Researcher: The target is the putative gamma-glutamylcyclotransferase from Phaeodactylum tricornutum.

Target sequence: MPHSLFVYGTLMAPEVVKTLIGRVPPSMPAILKGYIRHPVIGHVFPGLIKCRDDNVCTEGLMYHELDYKEMRVLDWFEDVEYTRTNIEVQLVGDDSLNIETTQVYVWTNPGSDLDVAKSWVYREFRENRLDWYLKNTVKPCRHGLDELNY

Starting minibinder sequence: HERELERKIEKVEERYLFLRFIVEKILRRLKSRFRRYLRELISSANGEKKKKKKKKVKKLEKIFESIYSLLYEIAMKILFYFYIIRLSKVLKSQ

Modeller: All structures and binding outcomes here are computed predictions, not measurements.

Researcher: The first variant gives the binder glutamate in place of Arg29, tyrosine in place of Arg35 and lysine in place of Arg39. What do those arginines touch, and what happens?

Modeller: All lie in the binder's first helix. Arg29 forms a salt bridge with target Asp79 and packs against Val80, Arg35 pairs with target Asp113 and rests on Pro110, and Arg39 grazes Thr108 and Pro110. The variant is predicted to impair binding. Both salt bridges go, and Glu29 puts a negative charge beside Asp79. Binder Lys31 picks up Asp113, but apparently cannot compensate. The starting design remains the parent sequence, the one that replacements are made in and compared with.

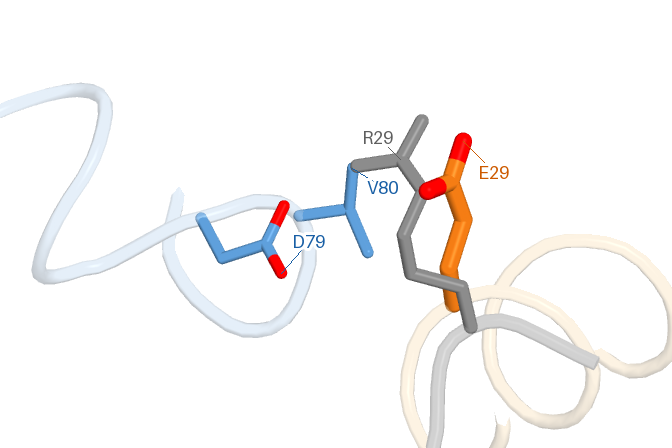
Glutamate in place of Arg29 near target Asp79 and Val80, with the old side chain gray, the new one orange and target residues blue. Throughout, dashed lines are the polar contacts of just the one model drawn; the text goes by what most predictions agree on, which may be fewer bonds.

Researcher: What about tyrosine in place of Phe21, with histidine in place of Arg35?

Modeller: Phe21 packs against Pro140 and Cys141 in a target helix, while Arg35 holds Asp113. Predicted binding is essentially unchanged, so neither replacement is kept. Tyr21 preserves the ring contacts and also reaches target Thr137. His35 lies against target Asn109 and Pro110, and binder Lys31 again takes over Asp113, which may cushion the loss of the arginine.

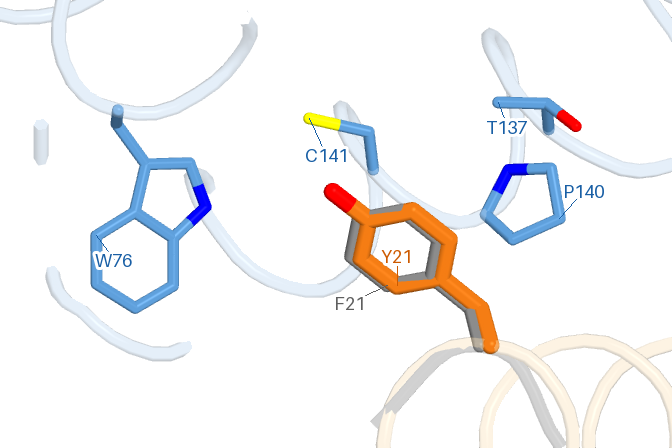
Tyrosine in place of Phe21, with target Trp76, Thr137, Pro140 and Cys141.

Researcher: Suppose tyrosine in place of Phe21 comes with leucine in place of Ile22 and histidine in place of Ser32.

Modeller: Phe21 sits on Pro140 and Cys141, Ile22 has no steady target contact, and Ser32 hydrogen-bonds to Asn109 in a target loop. This combination is predicted to improve binding and becomes the parent sequence. Tyr21 packs as the phenylalanine did, and Leu22 still makes no steady contact. His32 keeps the hydrogen bond and adds packing on target Val80. That extra coverage is a plausible reason, though no replacement can take the credit alone.

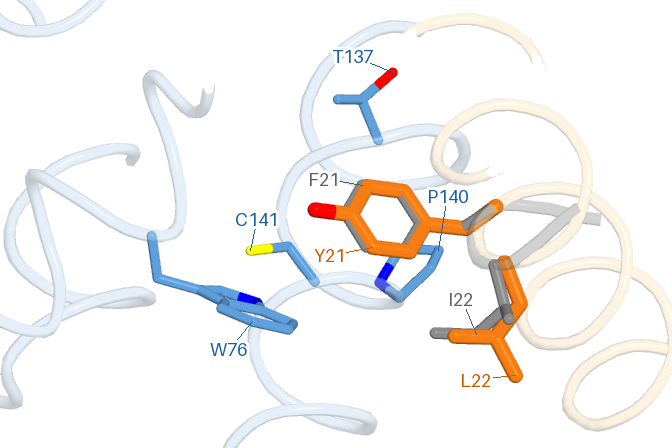
Tyrosine in place of Phe21 and leucine in place of Ile22, with target Trp76, Thr137, Pro140 and Cys141.

Researcher: How does histidine in place of Tyr21 fare, alongside methionine in place of Arg39?

Modeller: Tyr21 covers target Pro140 and Cys141, and Arg39 only brushes Pro110. The pair is predicted to impair binding and is dropped. His21 touches the same residues, while Met39 has no steady partner. The contacts explain little, although a smaller, more polar ring may suit this nonpolar patch less well.

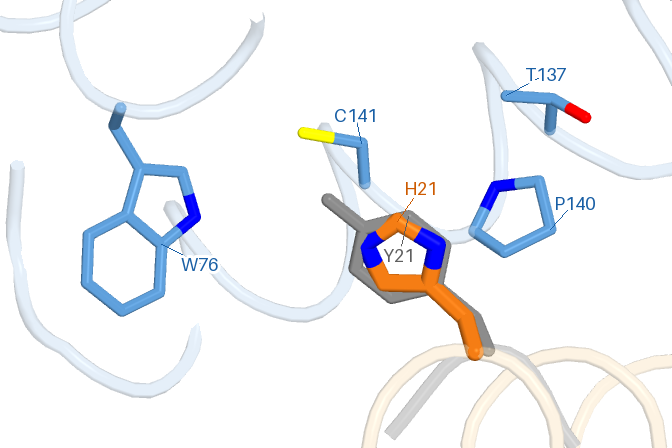
Histidine in place of Tyr21, with target Trp76, Thr137, Pro140 and Cys141.

Researcher: Take lysine in place of Arg29, glutamine in place of His32 and leucine in place of Arg35.

Modeller: The arginines pair with target Asp79 and Asp113, and between them His32 contacts Val80 and Asn109. These replacements are predicted to impair binding severely, so the parent sequence stands. The binder has no reliable placement, leaving no new contacts to interpret. Lysine keeps the charge but lacks arginine's broad hydrogen-bonding group, and leucine cannot form a salt bridge. Disturbing these neighbours together may loosen this whole stretch of helix.

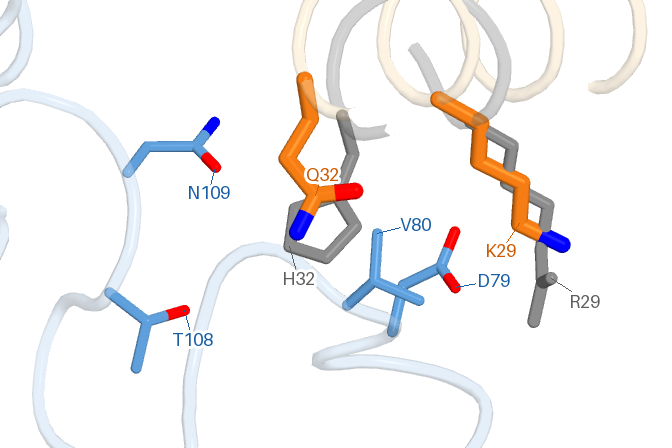
Glutamine in place of His32 and lysine in place of Arg29, with target Asp79, Val80, Thr108 and Asn109.

Researcher: Earlier in that helix, what follows from tyrosine in place of Leu17 and leucine in place of Phe18?

Modeller: Leu17 packs against target Lys135, and Phe18 against His143 and Gly144. Binding is predicted to stay about level, and the parent sequence is retained. Tyr17 extends to target Asn136, while Leu18 keeps His143 but loses Gly144. Either both positions tolerate these side chains or their effects cancel.

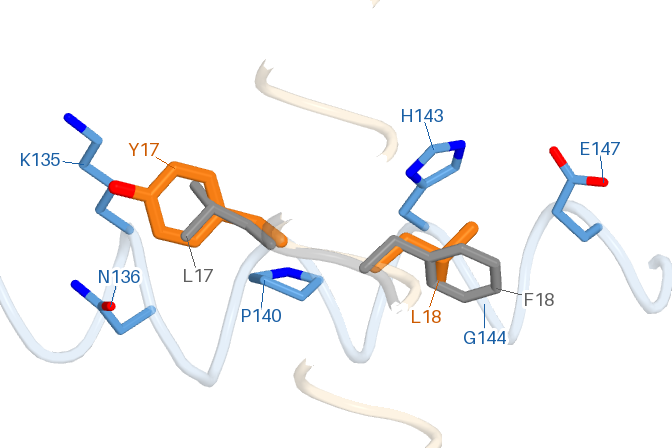
Leucine in place of Phe18 and tyrosine in place of Leu17, with target Lys135, Asn136, Pro140, His143, Gly144 and Glu147.

Researcher: And leucine in place of Arg29 with glutamate in place of Arg35?

Modeller: Those arginines supply the positive partners for target Asp79 and Asp113. This variant is predicted to impair binding greatly and is discarded, with no trustworthy arrangement of the complex emerging. Leucine cannot pair with Asp79, and glutamate would bring a like charge toward Asp113, so poorer charge matching is a likely cause.

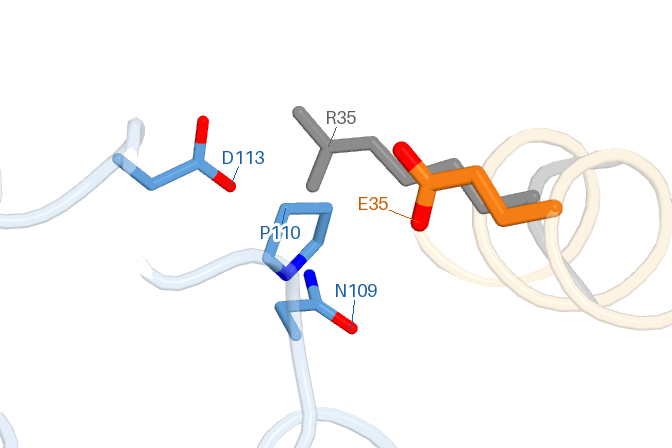
Glutamate in place of Arg35, with target Asn109, Pro110 and Asp113.

Researcher: What if it is aspartate in place of Arg29 and histidine in place of Arg35?

Modeller: Besides their salt bridges, Arg29 packs on target Val80 and Arg35 on Pro110. Again the variant is predicted to impair binding sharply and is set aside. The binder's position is too uncertain to assign contacts. His35 was tolerated in an earlier variant that kept Arg29, so suspicion falls on Asp29, which could repel Asp79. The backgrounds differ, however, so that remains an inference.

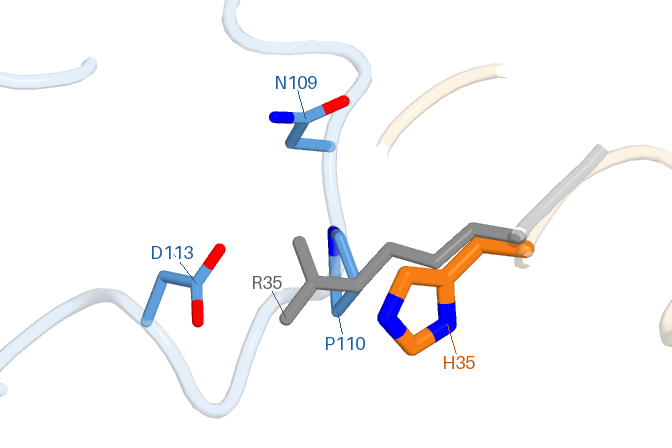
Histidine in place of Arg35, with target Asn109, Pro110 and Asp113.

Researcher: Consider aspartate in place of Phe18 and tryptophan in place of Arg20.

Modeller: Phe18 lies over target His143 and Gly144, and Arg20 hydrogen-bonds to Asn136. Together the replacements are predicted to impair binding heavily, and neither is carried forward. Asp18 hydrogen-bonds to His143 but loses Gly144, and Trp20 only skims Asn136. Binder Glu14 gains packing on His143 and Arg15 pairs with target Glu147, so new contacts alone do not guarantee a better design. The cost may come from putting a charge where a nonpolar ring sat, from losing Arg20's hydrogen bond, or both.

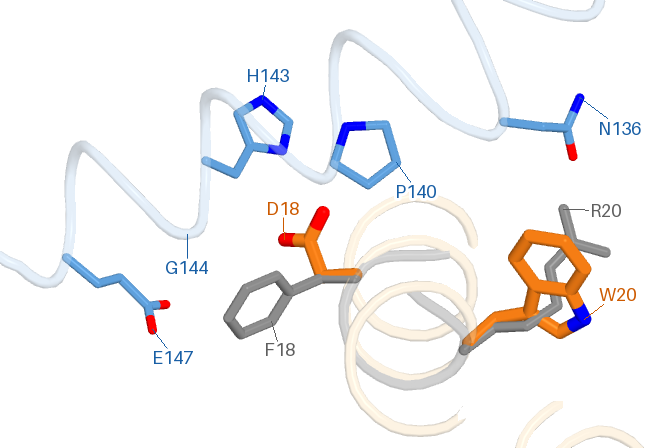
Aspartate in place of Phe18 and tryptophan in place of Arg20, with target Asn136, Pro140, His143, Gly144 and Glu147.

Researcher: What comes of arginine in place of Tyr21 and phenylalanine in place of Arg29?

Modeller: Tyr21 rests on target Pro140 and Cys141, and Arg29 on Asp79 and Val80. The exchange is predicted to impair binding by a wide margin, leaving the parent sequence as it is. No dependable binding geometry appears. Probably each side chain is mismatched, with a charge facing a nonpolar patch and an uncharged ring facing an aspartate.

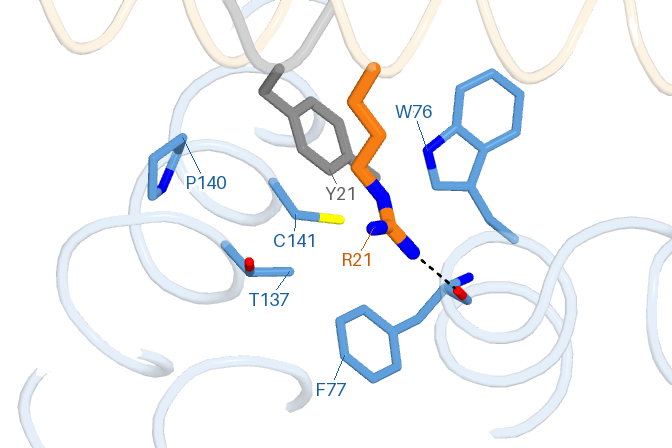
Arginine in place of Tyr21, with target Trp76, Phe77, Thr137, Pro140 and Cys141.

Researcher: How about lysine in place of Glu13 and aspartate in place of Glu61?

Modeller: Glu13 forms a salt bridge with target Lys135, while Glu61, in the binder's second helix, has no steady target contact. These are predicted to impair binding strongly and are not kept. Lys13 now sets a positive charge near Lys135, and Asp61 still has no partner. Turning attraction into repulsion is the likelier cause, although aspartate could also make the second helix less stable.

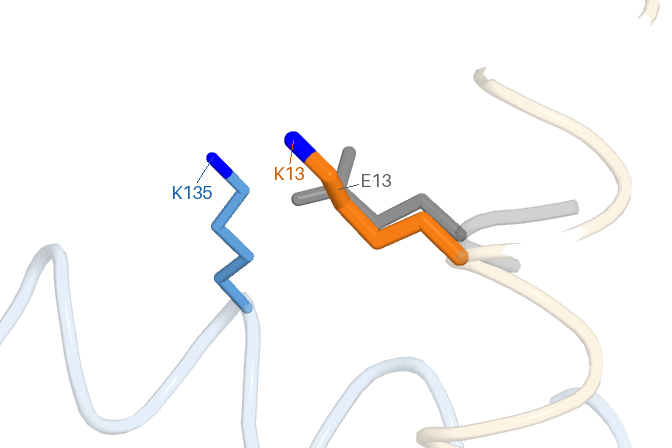
Lysine in place of Glu13, with target Lys135.

Researcher: Another variant has asparagine in place of Glu14, serine in place of Phe18 and leucine in place of Tyr21.

Modeller: Glu14 lightly touches target His143, Phe18 covers His143 and Gly144, and Tyr21 covers Pro140 and Cys141. The set is predicted to impair binding drastically, so it is dropped. The binder cannot be placed with confidence. Losing both aromatic rings plausibly leaves too little nonpolar surface against this target helix.

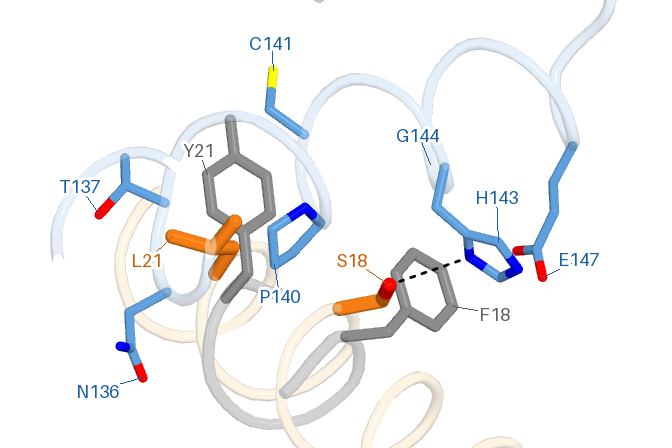
Leucine in place of Tyr21 and serine in place of Phe18, with target Asn136, Thr137, Pro140, Cys141, His143, Gly144 and Glu147.

Researcher: What happens with leucine in place of Phe18 and asparagine in place of Arg86?

Modeller: Phe18 contacts target His143 and Gly144, whereas Arg86, in the second helix, makes no steady contact. This pair is predicted to improve binding, and both replacements enter the parent sequence. Leu18 packs on His143 without Gly144, and Asn86 gains no partner. The contacts do not account for the gain. Leu18 also appeared beside Tyr17 with no net benefit, so it cannot be credited alone.

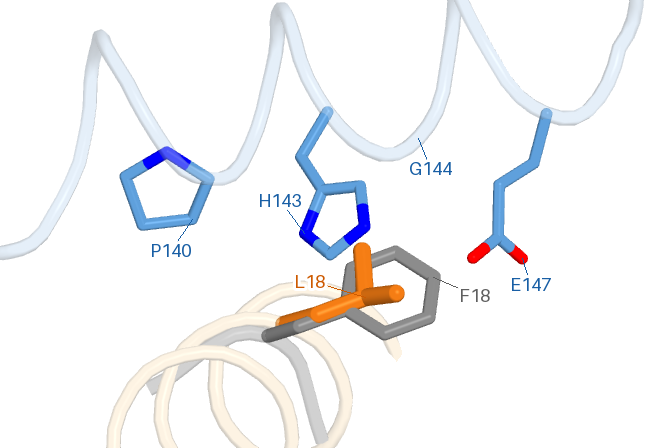
Leucine in place of Phe18, with target Pro140, His143, Gly144 and Glu147.

Researcher: And serine in place of Glu14 with phenylalanine in place of His32?

Modeller: Glu14 grazes target His143. In this parent sequence, His32 packs on target Val80 and Thr108 and hydrogen-bonds to Asn109. The prediction shows no appreciable change in binding, and neither replacement is adopted. Ser14 gains a hydrogen bond to His143, while Phe32 keeps the packing but loses the bond to Asn109. These may offset each other, or ring packing may be what matters most at position 32.

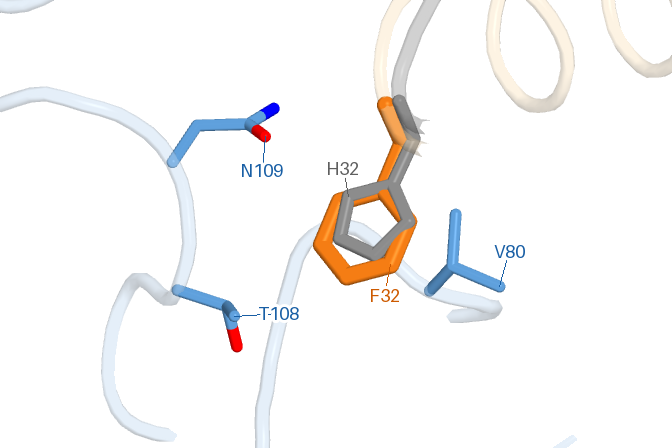
Phenylalanine in place of His32, with target Val80, Thr108 and Asn109.

Researcher: What about phenylalanine in place of Leu17 and alanine in place of Lys25?

Modeller: Leu17 packs on target Lys135. Lys25 lies against target Trp76 and Asp79, hydrogen-bonding to the backbone of the first and forming a salt bridge with the second. The variant is predicted to impair binding substantially and is not kept. Phe17 spreads onto Asn136 and Pro140, but Ala25 scarcely reaches Asp79. Binder Arg28 now pairs with Asp79, and Tyr21 loses the contact with Thr137 that it has in the parent sequence. Since an aromatic at position 17 was tolerated earlier, losing Lys25 is the more probable cause.

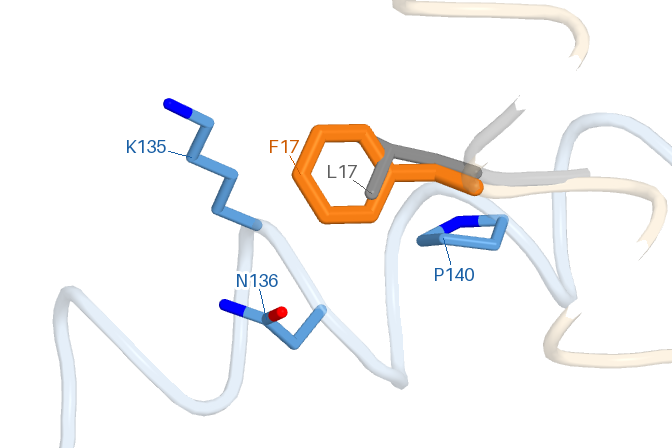
Phenylalanine in place of Leu17, with target Lys135, Asn136 and Pro140.

Researcher: Which design comes out best overall?

Modeller: The one with leucine in place of Phe18, tyrosine in place of Phe21, leucine in place of Ile22, histidine in place of Ser32 and asparagine in place of Arg86. It is predicted to bind far better than the starting design, with a confidently modelled interface.

Final sequence: HERELERKIEKVEERYLLLRYLVEKILRRLKHRFRRYLRELISSANGEKKKKKKKKVKKLEKIFESIYSLLYEIAMKILFYFYIINLSKVLKSQ

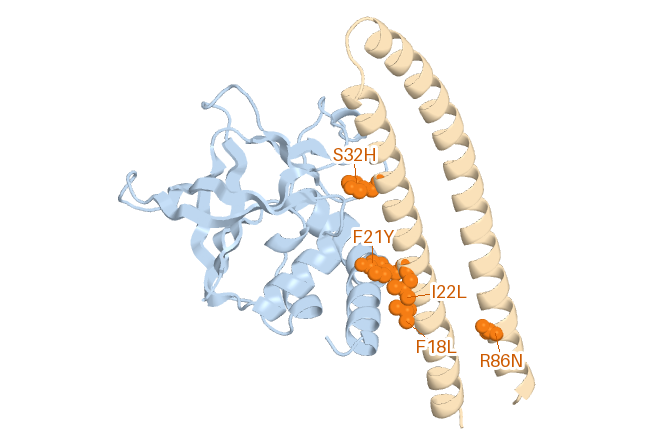
The final complex, with the target pale blue, the binder pale orange and side chains that differ from the start as orange spheres.

Researcher: So what does this target want from a binder?

Modeller: The predictions favor a helix that combines matched charges with nonpolar packing. Binder Lys25, Arg28 and Arg29 face the target's acidic loop at Asp79 and Glu81, with Lys25 also reaching the Trp76 backbone. Arg35 pairs with target Asp113, though Lys31 can sometimes stand in. Toward the other end, binder Glu13 meets target Lys135 and Arg15 meets Glu147.

For packing, they favor tyrosine or phenylalanine at binder position 21 over target Pro140 and Cys141, leucine or phenylalanine at 18 against His143, and a nonpolar side chain such as leucine at 17 against Lys135. Position 32 suits a ring on target Val80 and Thr108, with histidine also bonding to Asn109.

They argue against replacing Arg29, shortening Lys25, reversing the charge at 13, putting small polar or charged residues at 18, and giving up the six-membered ring at 21. Every variant combines replacements, so these preferences are inferred from patterns rather than established one position at a time.